Side-chain recognition between a nanobody and a copper resistance protein

Target, a copper resistance protein from Hyphomicrobiales: MGPPSSSSAPLPPPVSSAPRTQPSGHDHAARFAAGRPGDPKKPARQIDIEMREPDGKMVFTPDRIEVRRNEQVRFRIQNHGELDHEFMLVSAAESAAHQRMMEQHPDMAHDEPNGRTLAPGKTAELLWMFDKSGTYEFTCLIPGHREAGMTGSVTVKK

Starting nanobody: QVQLQESGGGLVQAGGSLRLSCAASERTSRFYAIGWFRQGPGKEREFAAAILSIKKKTYYADSVKGRFTISRDNDKNTVYLQMNSLKPDDTAVYYCAADRYYNPDSAPIEEKYHYWGQGTQVTVSS

The two are predicted to dock like this:
């Protein structure tokens, strides 16, 4: 009996030479569309975010946030669901790039400065400086989760 | 790299029981579904059982319903298949499989599982 190769799921593609952004809270050379990592020595506005899974959907609550340019925010994120979820602060372009990477390498662990992954029942904090006006998103980029509703928006006012 | 490792297979007389284990290399909450498929001699691989992370819903093939019970231990990142009242027709290689994608209707669909273990042999003698 040969291996069940014809009816088994294909192996994920190997992690190739694609560079992986190293988590570095002190590397100011790393650039993000939605701003930059915050300074823990400076004051921050706290915003509480809940992750929930009502009726087969996935949601952030609240899913719309307004901040001012140059405002520092401490997101306190709590996962009330039964699945792992991400909170990733991204532009539409960064969201698309990250989603493509996860489709190519679905088993890669990644902790990025602009996001947090939370197991069920966990709480995490993300300190962020919004130094660029615009509209950005916070989203779960685990495949299928954004499509199930796990996305929100941040408007950074002038 | 996700790794799934099956254990607990072996030789058992008809009417007996075995418990299979599938240990995952990461939290089971990182998978939407974890399931068991089996391939008997000269047969195509078929669905046996699955458990979803949401509400721990379980699914069973008709051929094993009432005899097999799937469960999980989140602290050990392990899914179990308790197999009771075993029959010679249950003889197969049993594969653990897992899927990350959110697709609530896909639990029995083999082609939707992207991660697979290497299998463990279960042999049920008369």
């Amino acid at each position: 009996m040969g291996p069940p190769s014809s009816s088994s799921a294909p192996l994920p593609p190997p992690v190739s030479s694609a560079p992986r952004t190293q988590p570095s809270g002190h590397d100011h050379a790393a650039r993000f569309a939605a701003g930059r990592p915050g300074d823990p020595k400076k004051p921050a506005r706290q915003i509480d975010i809940e992750m929930r899974e009502p009726d087969g959907k996935m949601v952030f609550t609240p899913d719309r946030i307004e901040v001012r340019r140059n405002e520092q925010v401490r997101f306190r994120i709590q996962n009330h669901g039964e699945l792992d979820h991400e909170f990733m602060l991204v532009s539409a372009a960064e969201s698309a790039a990250h989603q493509r990477m996860m489709e190519q390498h679905p088993d890669m662990a990644h902790d990025e400065p602009n996001g947090r992954t939370l197991a069920p029942g966990k709480t995490a904090e993300l300190l962020w400086m919004f130094d660029k006006s615009g509209t950005y998103e916070f989203t779960c980029l685990i495949p299928g989760h954004r499509e199930a509703g796990m996305t929100g928006s941040v408007t950074v006012k002038k | 790299q996700v790794q799934l490792q099956e254990s607990g297979g072996g030789l058992v007389q008809a009417g007996g029981s075995l418990r299979l284990s599938c240990a995952a290399s990461e939290r089971t909450s990182r998978f939407y579904a974890i399931g068991w498929f089996r391939q008997g001699p000269g047969k195509e691989r078929e669905f046996a059982a699955a458990i979803l992370s949401i509400k721990k819903k379980t699914y069973y093939a008709d051929s094993v319903k009432g005899r097999f019970t799937i469960s999980r231990d989140n602290d050990k990142n392990t899914v179990y298949l308790q197999m009771n009242s075993l029959k010679p027709d249950d003889t197969a290689v049993y594969y653990c499989a897992a899927d990350r994608y959110y697709n609530p209707d896909s639990a029995p669909i083999e082609e939707k599982y992207h991660y697979w273990g290497q299998g463990t042999q279960v042999t049920v003698s008369s």

Residues are numbered sequentially along each chain, not by an antibody scheme. All structures and changes in binding described here are computed from modelled interfaces, and none is measured.

The site is built mostly from target loops. The nanobody's CDR1 meets the acidic D84 and its neighbours L83, A119 and P120, while CDR2 lies against E82 and L83. CDR3 reaches a largely nonpolar surface that includes G56, M58, P106, P143, G144 and the helical A148. Each candidate is compared with the baseline, the best design up to that point.

The first candidate carries S29D in CDR1, and the model suggests that it greatly hinders recognition of the target. The binder's S29 touches target L83 and P120 and hydrogen-bonds to D84 through both backbone and side chain. With aspartate, no reliable bound arrangement emerges. A carboxylate beside D84 would bring like charges together and remove a hydrogen-bond donor, a likely reason for the loss.

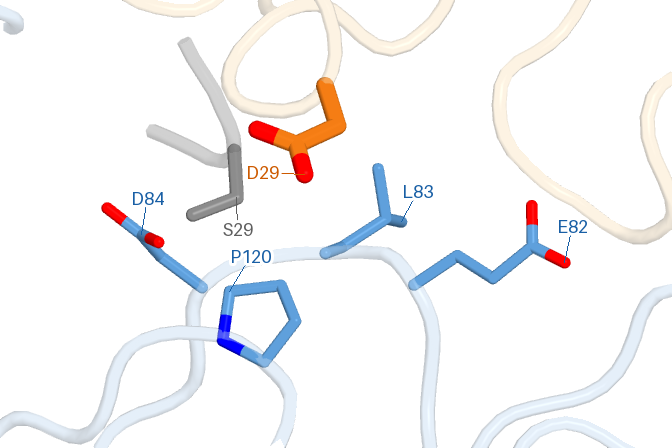
S29D near target L83, D84 and P120, with the old side chain in gray, the new one in orange and target residues in blue. Dashes in these pictures mark polar contacts in a single prediction; only those that persist from model to model count as bonds in the text.

Against the baseline, the CDR2 variant S53N roughly ties on predicted affinity. Asparagine keeps serine's contact with target L83 and adds a hydrogen bond to the backbone of E82. However, the nanobody moves, and its K55 loses a bond to that same residue. One bond seems to be traded for another, and S53 stays.

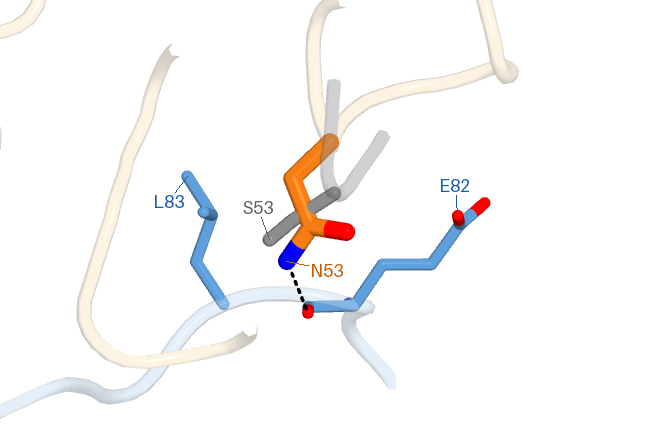
S53N beside target E82 and L83.

The modelled interaction of the S29T variant gains strength over the baseline. Threonine retains both bonds to target D84 and the contacts with L83 and P120, so no new partner explains the gain. Its extra methyl may fill space or steady the hydroxyl. T29 is carried forward.

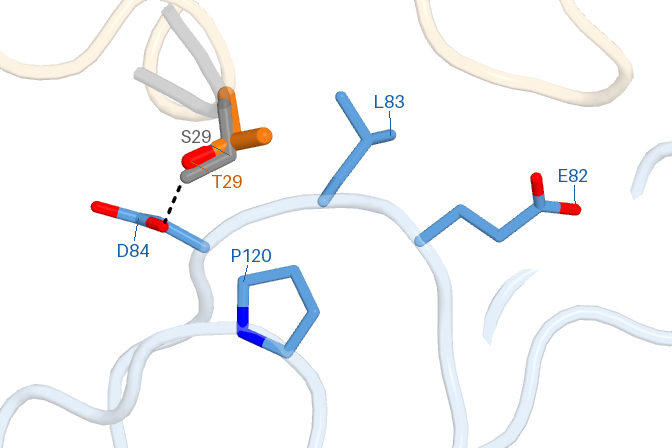
S29T among target L83, D84 and P120.

The next candidate combines T29I and F31L in CDR1 with Y102T in CDR3, and in the prediction it looks like a large step backward. No dependable complex is found. Isoleucine lacks the hydroxyl that bonds to target D84, and threonine is probably too short to match Y102, which bonds to the G56 backbone and rests against M58 and A148. The binder's F31 only grazes target L83. The blame cannot be divided among the three replacements.

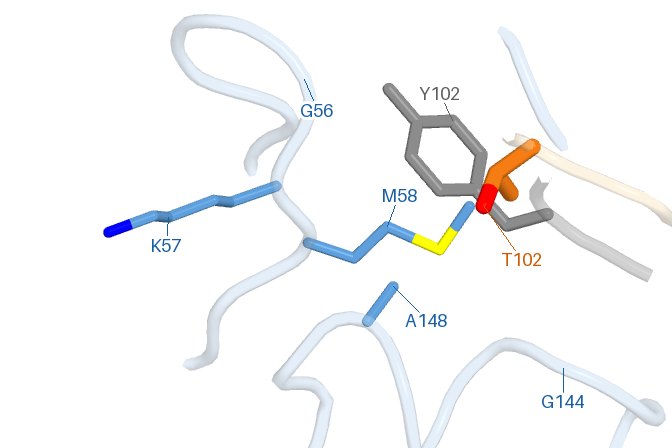
Y102T laid onto the earlier design's pose, near target G56, M58 and A148.

The model suggests that T29L strongly impairs recognition, leaving the nanobody without a convincing placement. Leucine might seem a good partner for target L83 and P120, but it is bulkier than threonine and offers D84 no side-chain hydrogen bond. Either difference could be responsible.

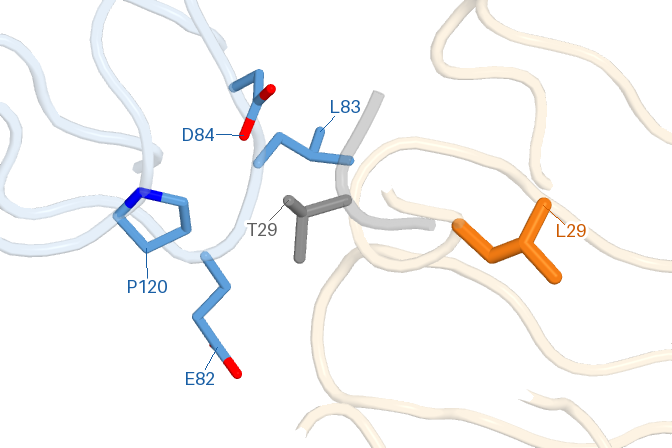
T29L laid onto the earlier design's pose, beside target L83, D84 and P120.

Set against the baseline, Y102R wins on predicted affinity. Tyrosine's contacts with target G56, M58 and A148 disappear, and arginine finds no consistent partner. Meanwhile, the binder's Y32 comes to lie against target M58 and L83. That neighbouring contact may compensate, although the new side chain's own contacts do not explain the gain. R102 joins the baseline.

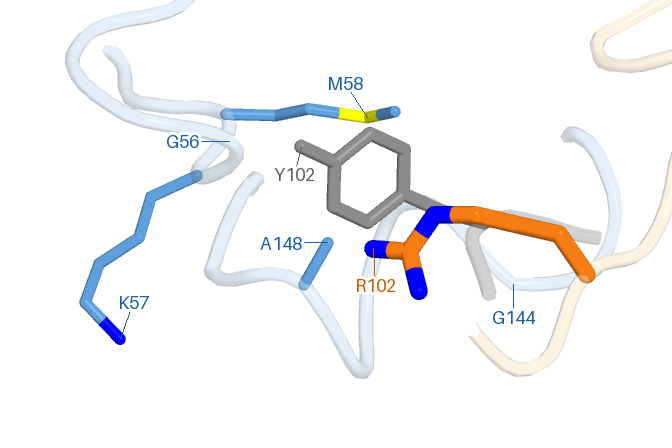
Y102R near target G56, M58 and A148.

With F31Y, the computed interaction loses strength. Both rings merely brush target L83. Elsewhere, the binder's R102 gains a bond to the target's G56 backbone and contacts with M58 and A148, while its Y101 leaves G144. These changes offer no clear reason for the loss, and the baseline keeps F31.

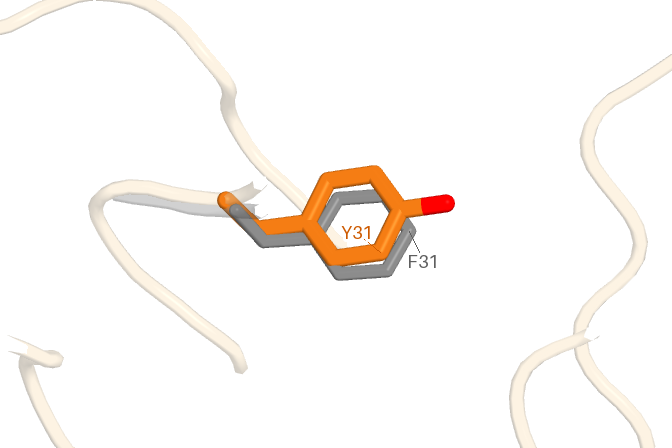
F31Y, with no target residue close enough to be drawn.

A candidate with T29Y and R30N in CDR1 and Y115W in CDR3 looks like a major setback in the model, which cannot settle on a complex. A large ring replaces the small hydroxyl side chain at target D84, and asparagine cannot keep R30's salt bridge to that residue. Tryptophan replaces a tyrosine that touches target P106 and bonds to its backbone. Disruption around D84 is plausible, but no replacement is isolated.

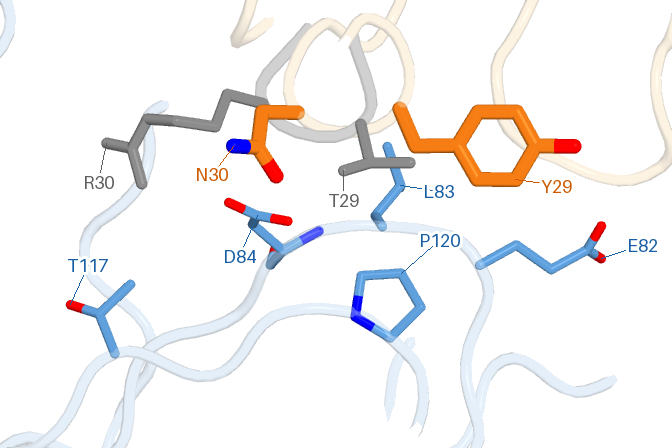
T29Y and R30N laid onto the earlier design's pose, near target L83, D84 and P120.

The model suggests that R100Y, Y101F and R102H, together in CDR3, enhance recognition. Y100 keeps arginine's bond to the target's P106 backbone and its contacts with I142 and P143, adds packing against P106, and bonds through its own backbone to H145. F101 extends from target G144 to M58 and A148, while H102, like the arginine before it, has no lasting partner. Broader nonpolar contact may outweigh the loss of the binder's R30 salt bridge to D84 and its R27 contact with A119. All three replacements are carried forward.

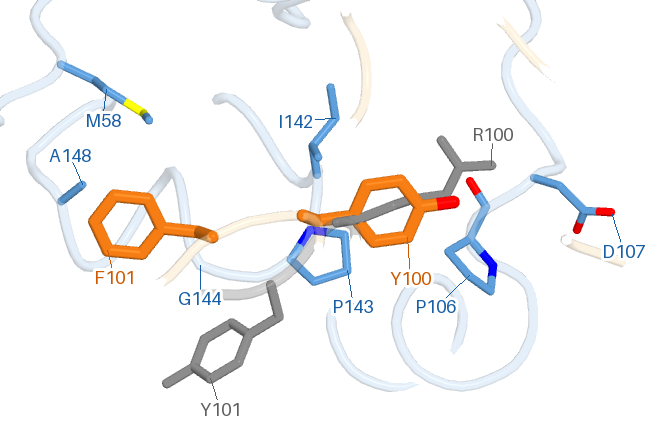
R100Y and Y101F among target M58, P106, I142, P143, G144 and A148.

The variant with F31Y, H102R and Y115H beats the baseline on predicted affinity. The nanobody settles differently, and R102 now bonds to the target's G56 backbone, lies along M58, G144 and A148, and pairs backbone to backbone with P143. Arginine suits such a surface, having a long nonpolar stem and a hydrogen-bonding tip. Position 115 moves from target P106 to D107, which the binder's R30 and Y100 also reach, though Y100 gives up I142 and P143. Y31 still only skims target L83. The set becomes the baseline, with no credit assignable to one member, least of all F31Y, which was unfavorable alone.

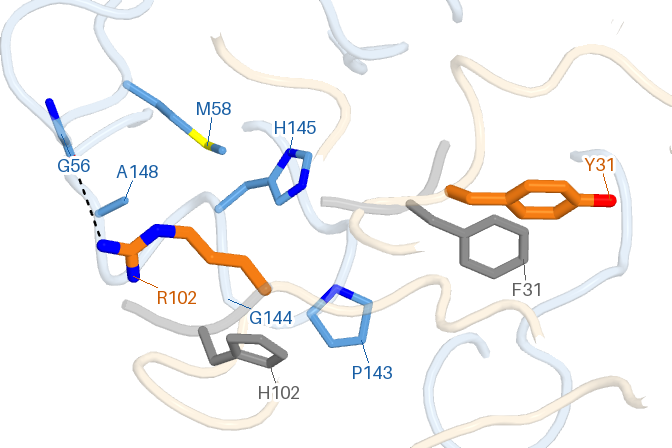
H102R and F31Y, with target G56, M58, P143, G144 and A148.

With T29S, Y31F and F101Y, the predicted interaction loses much of its strength. Serine keeps the bonds to target D84, and position 31 remains peripheral. F101, which in this baseline touches target E103, P106 and P143, gives way to a tyrosine that retains only P143. The binder shifts and its R30 loses the bond to the D107 backbone. These contacts point toward position 101, but this candidate cannot separate the three effects.

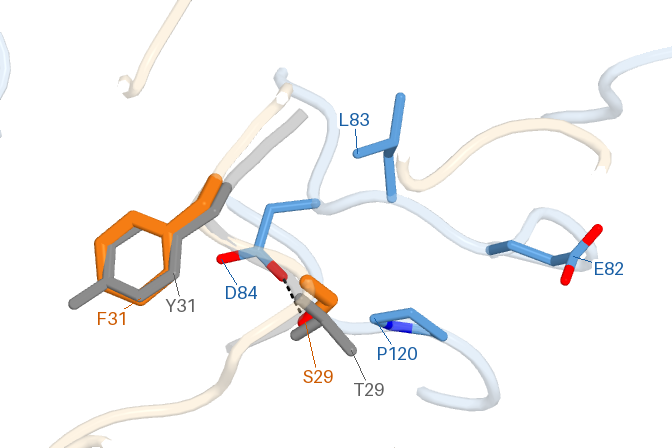
T29S and Y31F near target L83, D84 and P120.

The T29V mutant looks like a long step backward, with no trustworthy complex predicted. Valine has nearly the shape of threonine, with a methyl in place of the hydroxyl. Bulk is therefore an unlikely cause, and the result implicates the side-chain hydrogen bond to target D84.

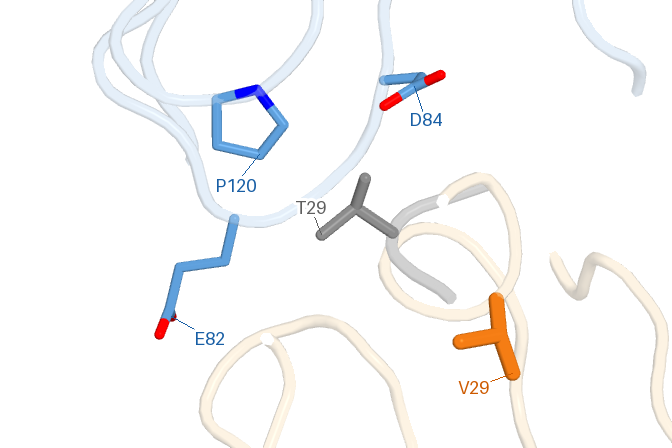
T29V laid onto the earlier design's pose, near target D84 and P120.

The model suggests that F101Y alone severely hinders recognition. The ring leaves target E103, P106 and P143 for M58, G144, H145 and A148. As the nanobody repositions, its R102 loses the bond to G56, and its R30 and Y100 lose D107. New contacts, including binder V2 with D107 and Y100 with I142, evidently do not compensate. The added hydroxyl seems to send the ring onto the surface R102 was using, and this replacement could account for the earlier loss with T29S and Y31F.

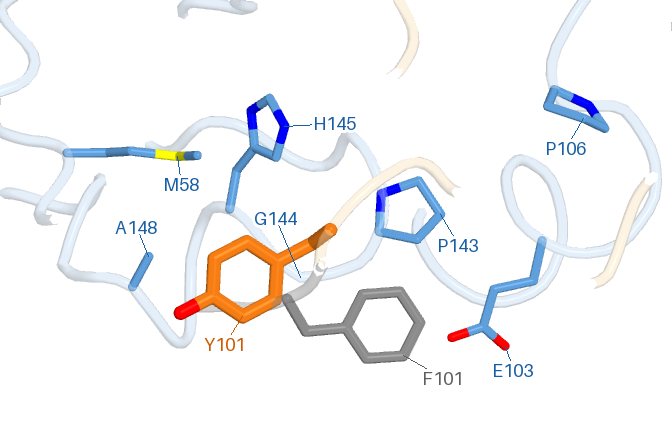
F101Y among target M58, E103, P106, P143, G144 and A148.

Against the baseline, the variant with R27M, R30Y and F101P loses heavily on predicted affinity and yields no credible docking. Methionine cannot form R27's salt bridge to target D84, and tyrosine replaces the arginine that bonds to the D107 backbone. Proline removes the aromatic ring lying against P106 and P143 and constrains the CDR3 backbone. Any of these could contribute.

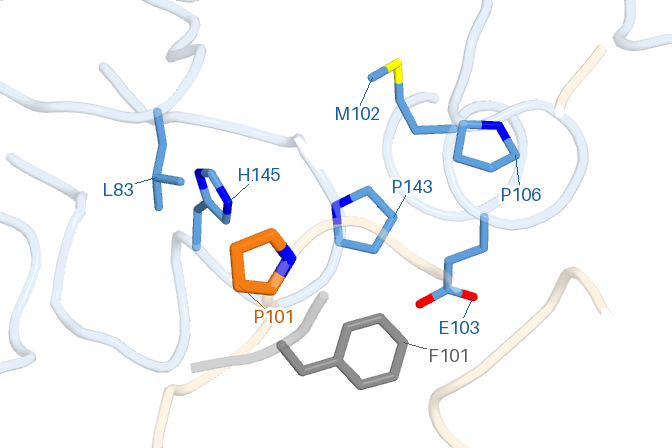
F101P near target E103, P106 and P143.

The modelled interaction of the candidate with K55R, R102S and H115N weakens sharply. In CDR2, R55 preserves the backbone bond to target E82, as expected of a bond that does not use the binder's side chain. S102 holds none of arginine's contacts between target G56 and A148, and N115 does not keep histidine's contact with D107. The binder's R30 also loses D107, and F101 loses E103. The shorter CDR3 side chains are the likelier cause, though neither is isolated.

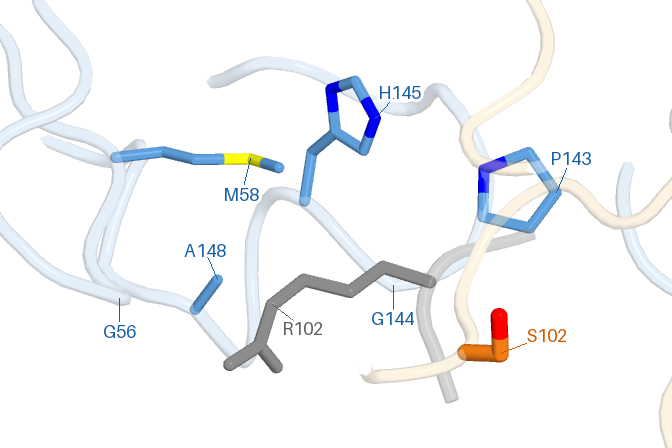
R102S near target G56, M58, P143, G144 and A148.

The best design overall carries S29T, F31Y, R100Y, Y101F, Y102R and Y115H. Its modelled interface is confident, and it is predicted to bind far better than the starting nanobody.

Final nanobody: QVQLQESGGGLVQAGGSLRLSCAASERTTRYYAIGWFRQGPGKEREFAAAILSIKKKTYYADSVKGRFTISRDNDKNTVYLQMNSLKPDDTAVYYCAADYFRNPDSAPIEEKYHHWGQGTQVTVSS

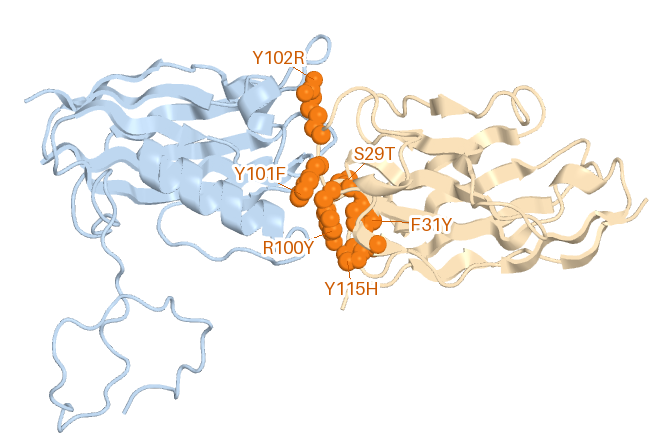
The whole final complex, with the target in pale blue, the binder in pale orange and the side chains that differ from the start as orange spheres.

For this target, the predictions favor a small hydroxyl side chain at binder position 29, preferably threonine, bonded to target D84, with R27 supplying a salt bridge alongside. Acidic or purely nonpolar residues at 29 fare very poorly. CDR2 contributes contacts with target L83 and a backbone bond to E82, and tolerates asparagine at 53.

In CDR3, the favored design sets aromatic rings at 100 and 101 against target P106 and its neighbours, with a long arginine at 102 spanning G56, M58 and A148. In that arrangement, the predictions favor phenylalanine over tyrosine at 101. They also favor keeping binder R30 and H115 at target D107 and avoiding a short side chain at 102, although that evidence comes from combined replacements.